Biochemist: How does a small protein grip an exposed strand edge, with a greasy patch beside it and charged side chains all around? That is the problem posed by our target, a cysteine peptidase family C39 domain-containing protein from Prevotella.

The target sequence: MRRKFSLILQRDSMQCGASCLAMICSYFEKNECIDYLSEQCFATTEGVSLLAIDKVASKLGLRTISGRMSVNSINNIENPCILHWNQNHFVVLYKIKKNRFYIADPAKGLVKYNLEEFKKHWVSTQSGGEEKGIAMFLEPTPAFYEKKTEERSFNMQV

The starting 63-residue minibinder: MERRFRYPGVEHLGPGAHAVRDADGRLYTVYMDDDGRLVIEGPDRPSDAAVQEIRDMIERFLR

Predicted starting complex, target first:
């Protein structure tokens, strides 16, 4: 079975990180409740931050690698990844094709960017002559599939 | 206090430091030093399995 990527919109501006993480989980075939993930992020006391996303992802059984990366380093992706966006938001990059960057934005929906527009949103620093942004890559461990999905709000989704 | 542990280098890490969380949930900082060695920083020495996992993630995600 081929994996599918599905958009999950945030329910308010404080849930962009949780929404991104929900999209990642859905891609790996586990549907987590966004409200639960948001509660877990705020339980970390890190709020809406990459560290909060990382801590919650770990509890779910995902392993991660994150840091500052050049545009060339993110030029090709195997799986969807989470990007720090506009220095105050998180989005999911789920496909790169012919210099077009396919973004699932929890606030705006699916958006395609050319390279110049992508850099305006993602690049936050420059070092060693290279423009860099922050990205997080995630993948499941066996524990991810052994853990039960939190079903607290499942029957409220339509 | 973070401790530093050095290993043979990797080709795909690139410049800068990366946060890596392994399958057991342990958080490491990883980077290349001036000698081209992989440095893993954490509260404890990573197991051989954790080091290999970190290398595998670097190769798969940062190439």
């Amino acid at each position: 079975m081929r994996r599918k990527f599905s958009l999950i919109l945030q329910r308010d501006s404080m849930q962009c990180g949780a929404s991104c993480l929900a999209m990642i989980c859905s891609y790996f075939e586990k549907n987590e409740c966004i409200d639960y993930l948001s509660e877990q992020c705020f339980a970390t006391t890190e709020g809406v931050s990459l560290l909060a996303i990382d801590k919650v992802a770990s509890k779910l059984g995902l392993r991660t690698i994150s840091g500052r990366m050049s545009v060339n380093s993110i030029n090709n992706i195997e799986n969807p990844c989470i990007l720090h966006w506009n220095q105050n938001h998180f989005v999911v990059l789920y496909k790169i094709k012919k210099n077009r960057f396919y973004i699932a934005d929890p606030a705006k929906g699916l958006v395609k960017y050319n390279l110049e527009e992508f850099k305006k949103h993602w690049v936050s620093t420059q070092s060693g002559g290279e423009e860099k942004g922050i990205a997080m890559f995630l993948e499941p461990t066996p524990a991810f599939y052994e853990k039960k999905t939190e079903e607290r709000s499942f029957n409220m989704q339509v | 206090m973070e401790r530093r542990f050095r290993y043979p280098g990797v080709e795909h890490l690139g410049p800068g430091a990366h946060a890596v969380r392994d399958a057991d949930g342990r958080l490491y900082t990883v980077y290349m030093d001036d000698d081209g060695r992989l440095v893993i920083e954490g509260p404890d020495r990573p197991s051989d399995a954790a080091v290999q996992e970190i290398r595998d993630m670097i190769e798969r995600f940062l190439r």

Structural biologist: All structures and binding effects here are predictions, not experimental findings. The binder's second strand pairs with that edge, A19 and R21 making backbone hydrogen bonds to target S66 and T64. Binder F61 and L62 cover target I65 and F137. Each step mutates the best design so far, the reference, and is compared with it.

Biochemist: Should M57→L go into affinity maturation?

Structural biologist: No; it is predicted to undermine binding. M57, on the binder's helix, rests against target R63, T64 and I65. The variant has no reliable docked arrangement. Leucine is also hydrophobic, so its shorter, branched shape may be the trouble.

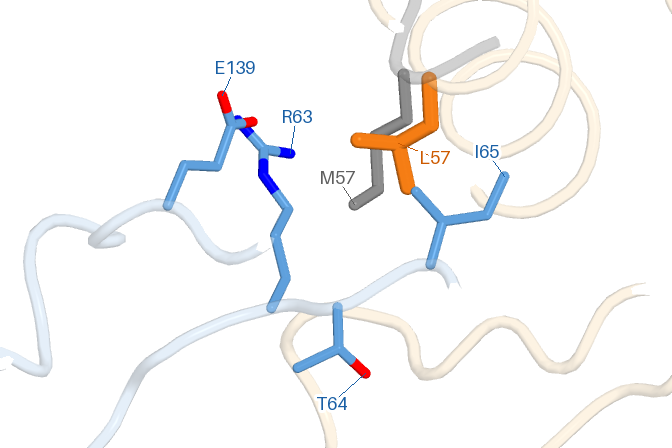
M57→L near target R63, T64, I65 and E139, with the old side chain gray, the new one orange and target residues blue. In every panel, a dashed line is a polar contact in that particular model; a bond that most other predictions lack is treated as absent in the text.

Biochemist: Does the M57→E variant hold on more tightly?

Structural biologist: Seemingly not; its predicted grip loosens greatly, and its placement is uncertain. Glutamate would put a charge where methionine covers target I65, probably at a high cost in lost hydration. M57 stays.

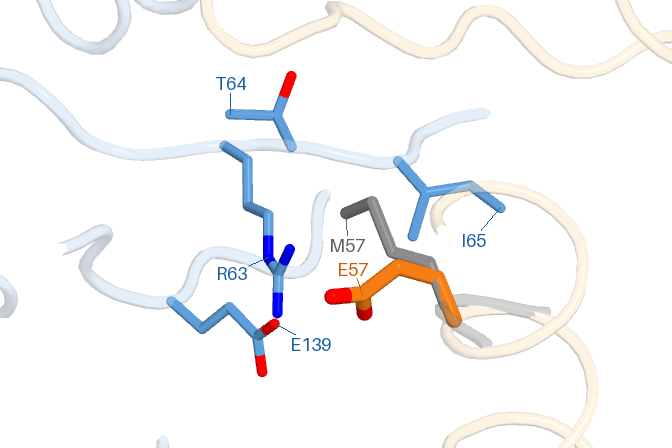
M57→E laid onto the reference pose, with target R63, T64, I65 and E139.

Biochemist: Would A23→T be preferred over the reference?

Structural biologist: No, the reference is expected to bind far better. This binder loop alanine touches target T141. Branched threonine may be too bulky there, though no dependable complex emerges to show it.

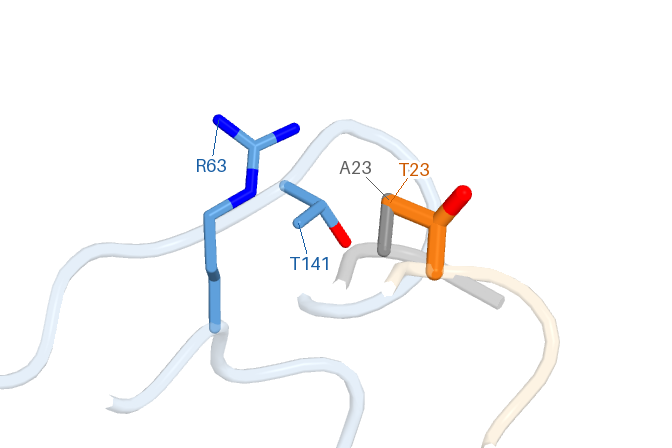
A23→T beside target R63 and T141.

Biochemist: Does G25→L strengthen binding?

Structural biologist: No, computed binding gets much weaker. G25, in the binder's third strand, only grazes target S58, and the variant cannot be placed reliably. So slight a contact doesn't explain the loss; perhaps the position needs glycine's small size or backbone freedom.

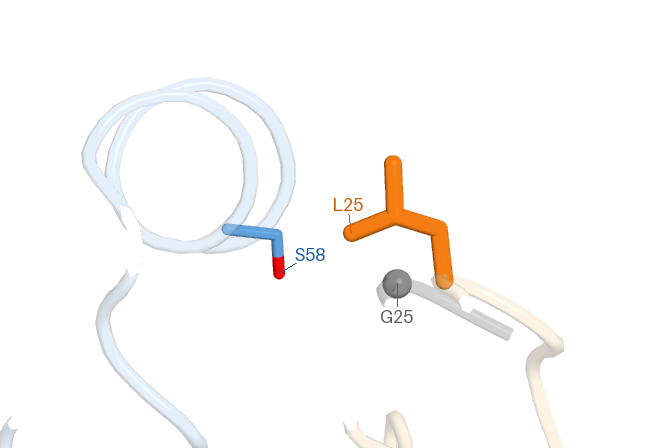
G25→L beside target S58.

Biochemist: How would you tag H18→S: better, worse or tie?

Structural biologist: Worse, by a wide predicted margin. H18, on the binder's pairing strand, lies against target I65 and S66. Serine's contacts are uncertain, but it presumably cannot cover the surface that the ring does.

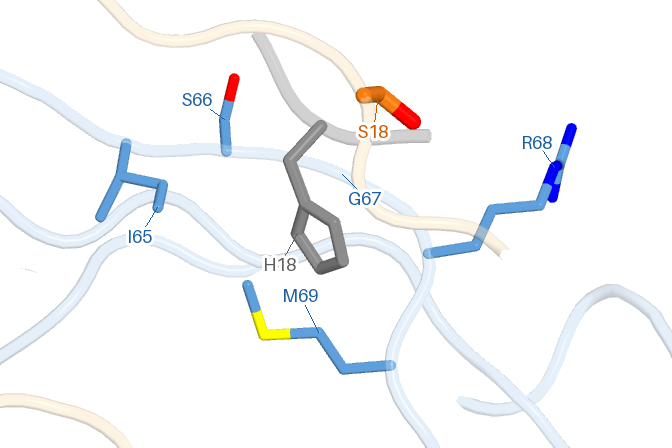
H18→S laid onto the reference pose, with target I65 through M69.

Biochemist: Does E53→L belong in affinity maturation?

Structural biologist: Yes; it is predicted to boost binding greatly. E53, on the binder's helix, leans on target R63 and forms a salt bridge with it. Leucine keeps the packing, while binder D22 takes over the bridge and gains a backbone hydrogen bond to target S58. Binder A23 now touches target G61, and binder R60 no longer sits near the like charge of target R63. Leucine plausibly suits the arginine's hydrocarbon stem while freeing its tip for another partner. This becomes the reference.

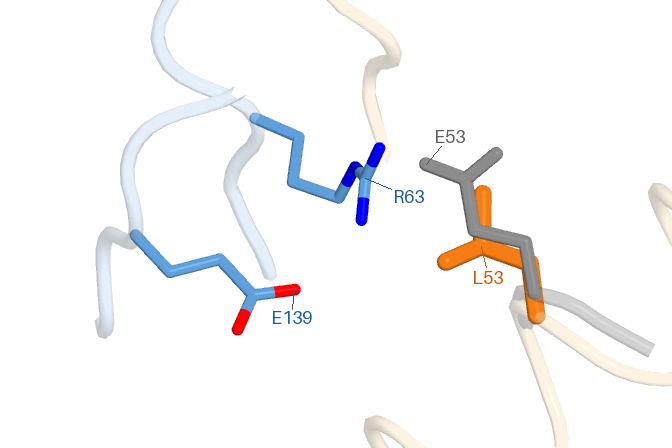
E53→L near target R63 and E139.

Biochemist: With L53 in place, does D22→L tighten the hold?

Structural biologist: Seemingly not; the modelled hold is far looser, with no settled pose. Leucine at this strand position cannot replace aspartate's salt bridge to target R63, which is a likely cause.

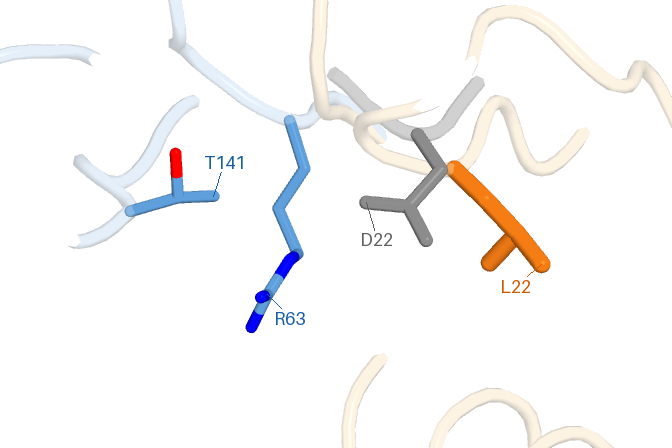
D22→L laid onto the reference pose, with target R63 and T141.

Biochemist: Would you choose A23→Q over the reference?

Structural biologist: No, the reference binds far better in the prediction. Glutamine still touches target T141 but loses target G61, and the bridge from binder D22 to target R63 disappears. Together with threonine's result, that suggests the loop fits closely only with a small residue here.

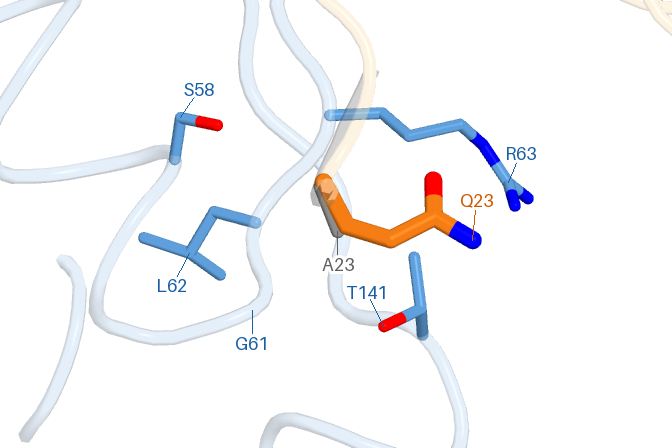
A23→Q among target S58, G61, L62, R63 and T141.

Biochemist: Is binding any stronger with A19→L?

Structural biologist: No, predicted binding stays about the same. Either residue makes the backbone hydrogen bond to target S66, and the larger side chain adds no steady contact. The position seems to work through its main chain. The reference keeps alanine.

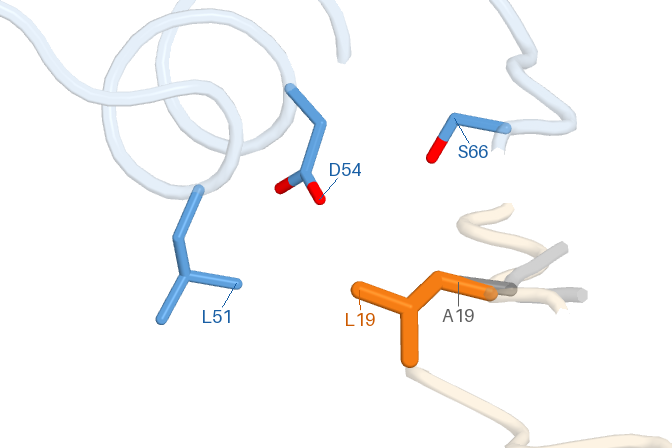
A19→L near target L51, D54 and S66.

Biochemist: Better, worse or tie for D22→S?

Structural biologist: Worse, and by a lot, according to the prediction. Aspartate pairs with target R63 while its backbone bonds to target S58; the serine variant has no trustworthy placement. Since polar serine and greasy leucine both do poorly, the negative charge is probably what counts.

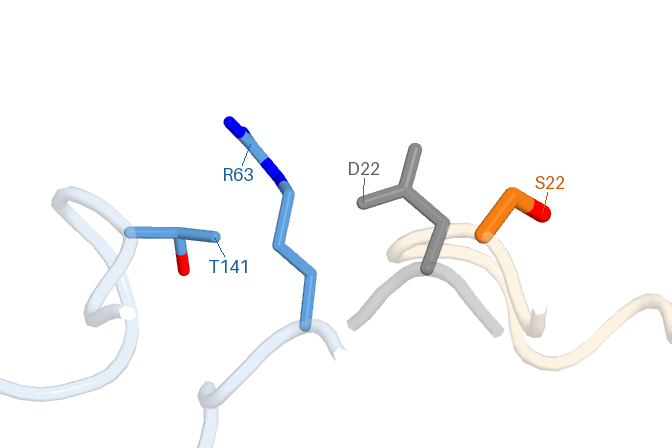
D22→S laid onto the reference pose, with target R63 and T141.

Biochemist: Should affinity maturation include G16→D?

Structural biologist: Yes; a large gain in binding is predicted. Glycine in this binder loop makes no lasting contact. Aspartate lies against target R68, hydrogen-bonds to target S127 and forms a salt bridge with target K132, so an acid appears to complement this basic corner. The backbones of binder L62 and R63 also gain hydrogen bonds to target S73 and N76, respectively. The reference now carries D16 and L53.

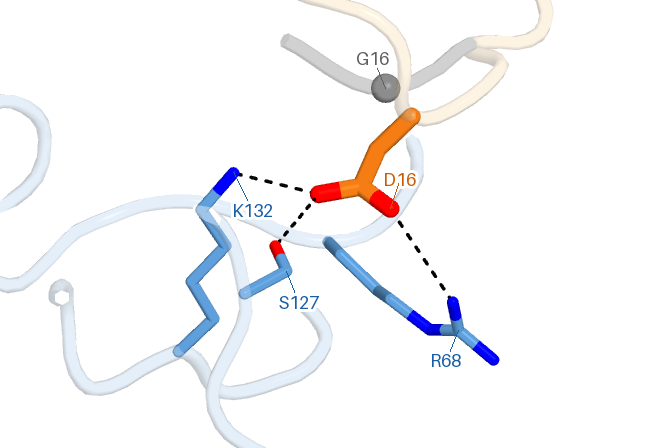
G16→D with target R68, S127 and K132.

Biochemist: On that background, does M57→E grip more tightly?

Structural biologist: Seemingly not; the computed grip again slackens sharply, without a credible docked structure. Methionine still covers target R63, T64 and I65 in the reference, and the gains elsewhere apparently cannot offset a charge there.

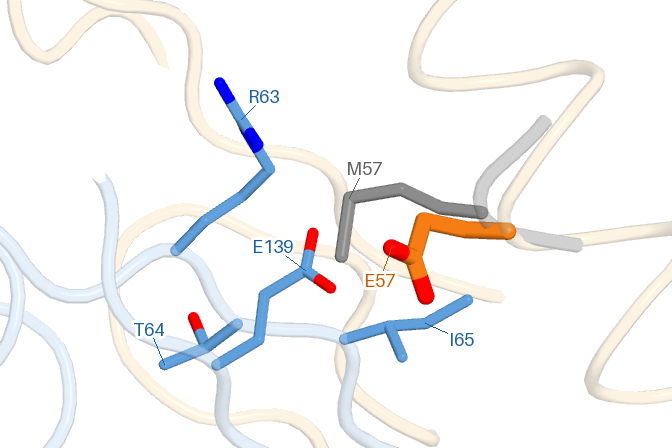
M57→E laid onto the current reference pose, with target R63, T64, I65 and E139.

Biochemist: Would R21→M be preferred for engaging the target?

Structural biologist: No, the reference is modelled to bind much better. Besides its backbone pairing, binder R21 stretches along target helix residues D54, K55 and S58, forming a salt bridge with D54. Methionine offers length without charge, so the missing bridge may be responsible, although its own contacts remain unresolved.

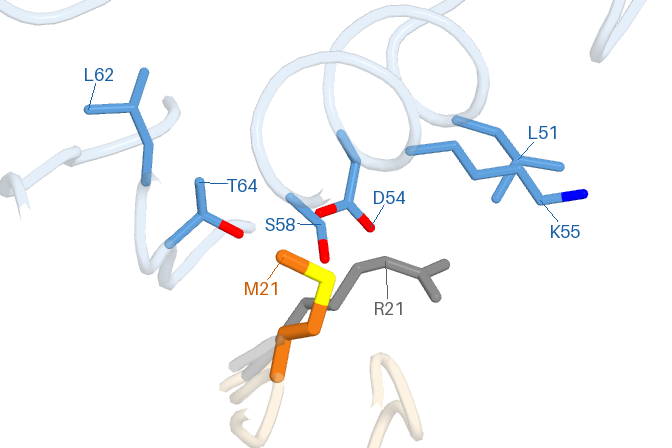
R21→M laid onto the reference pose, with target residues including D54, K55, S58 and T64.

Biochemist: Does R60→L make binding stronger?

Structural biologist: No, binding is expected to become far weaker. R60 reaches from the binder's helix to form a salt bridge with target E139. Leucine cannot do that, which may be why the variant finds no convincing position on the target.

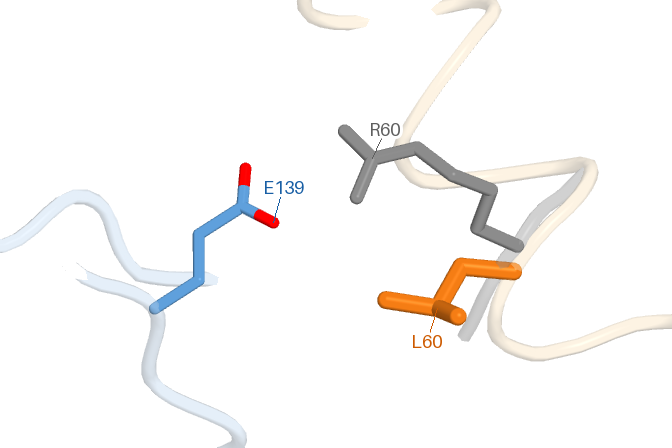
R60→L laid onto the reference pose, with target E139.

Biochemist: Which tag does V20→Y get: better, worse or tie?

Structural biologist: Worse, with a large predicted loss. Valine on the pairing strand sits against target I65; tyrosine touches both I65 and target R63. Binder M57 gains contact with target E139, and binder R60 and F61 with target E78. But binder D22 loses its bridge to target R63, binder D16 its hydrogen bond to target S127, and binder H18 its contact with target M69. The big ring seems to shift the interface, and the new contacts do not compensate.

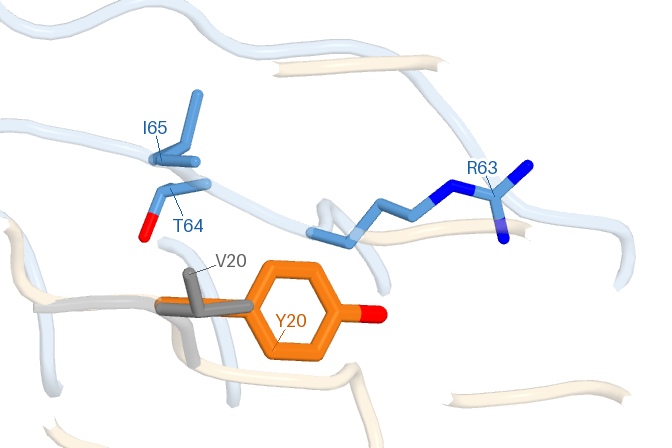
V20→Y beside target R63, T64 and I65.

Biochemist: Should R21→G go forward into affinity maturation?

Structural biologist: No; it is predicted to undermine binding severely. Glycine keeps the backbone pairing with target T64 but gives up arginine's packing and its bridge to target D54. Binder L27 now meets target D54 and K55, while the links from binder D16, D22 and L62 to target S127, R63 and S73, respectively, are lost. As with methionine, the arginine side chain itself appears to be missed.

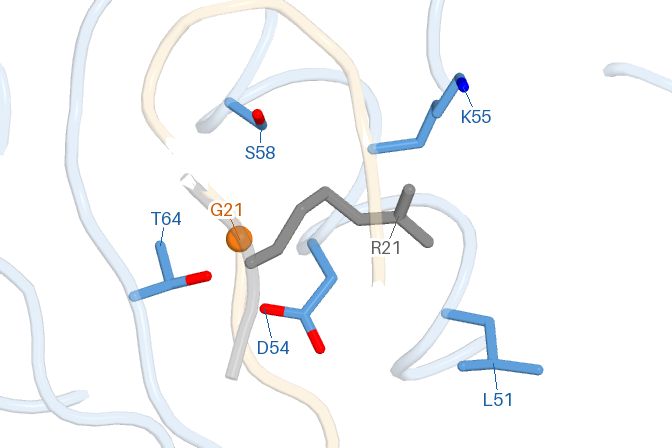
R21→G near target L51, D54, K55, S58 and T64.

Biochemist: Which design comes out best overall?

Structural biologist: The one carrying G16→D and E53→L. It is predicted to bind far better than the start, with a confidently modelled interface.

Its sequence: MERRFRYPGVEHLGPDAHAVRDADGRLYTVYMDDDGRLVIEGPDRPSDAAVQLIRDMIERFLR

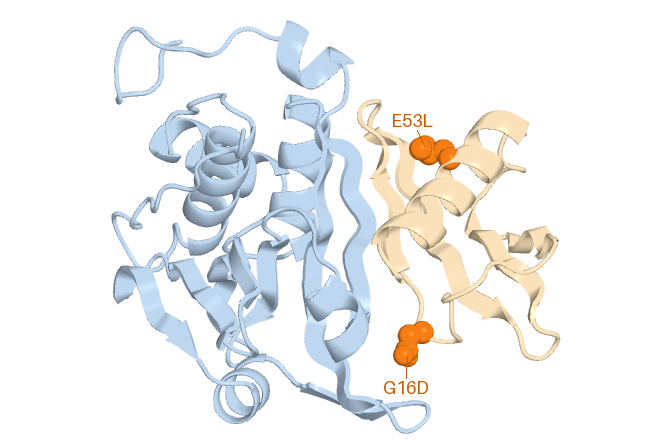
The whole final complex, with the target pale blue, the binder pale orange and the side chains from G16→D and E53→L as orange spheres.

Biochemist: So what does this target want from a binder?

Structural biologist: The predictions favor a strand paired with target T64 and S66, with well-fitted packing beside it. On the binder, that means a ring at H18, compact V20, flexible, nonpolar M57, and leucine at 53 against target R63. Binder F61 and L62 cover the hydrophobic patch, though no step tests them. Around that core, the predictions favor complementary charges: binder D16, R21, D22 and R60 facing target K132, D54, R63 and E139, respectively.

They argue against removing those charges, shrinking binder H18 to serine, putting leucine or an acid at binder 57, or adding bulk at binder V20, A23 and G25. Binder position 19 accepts leucine, but with no predicted benefit.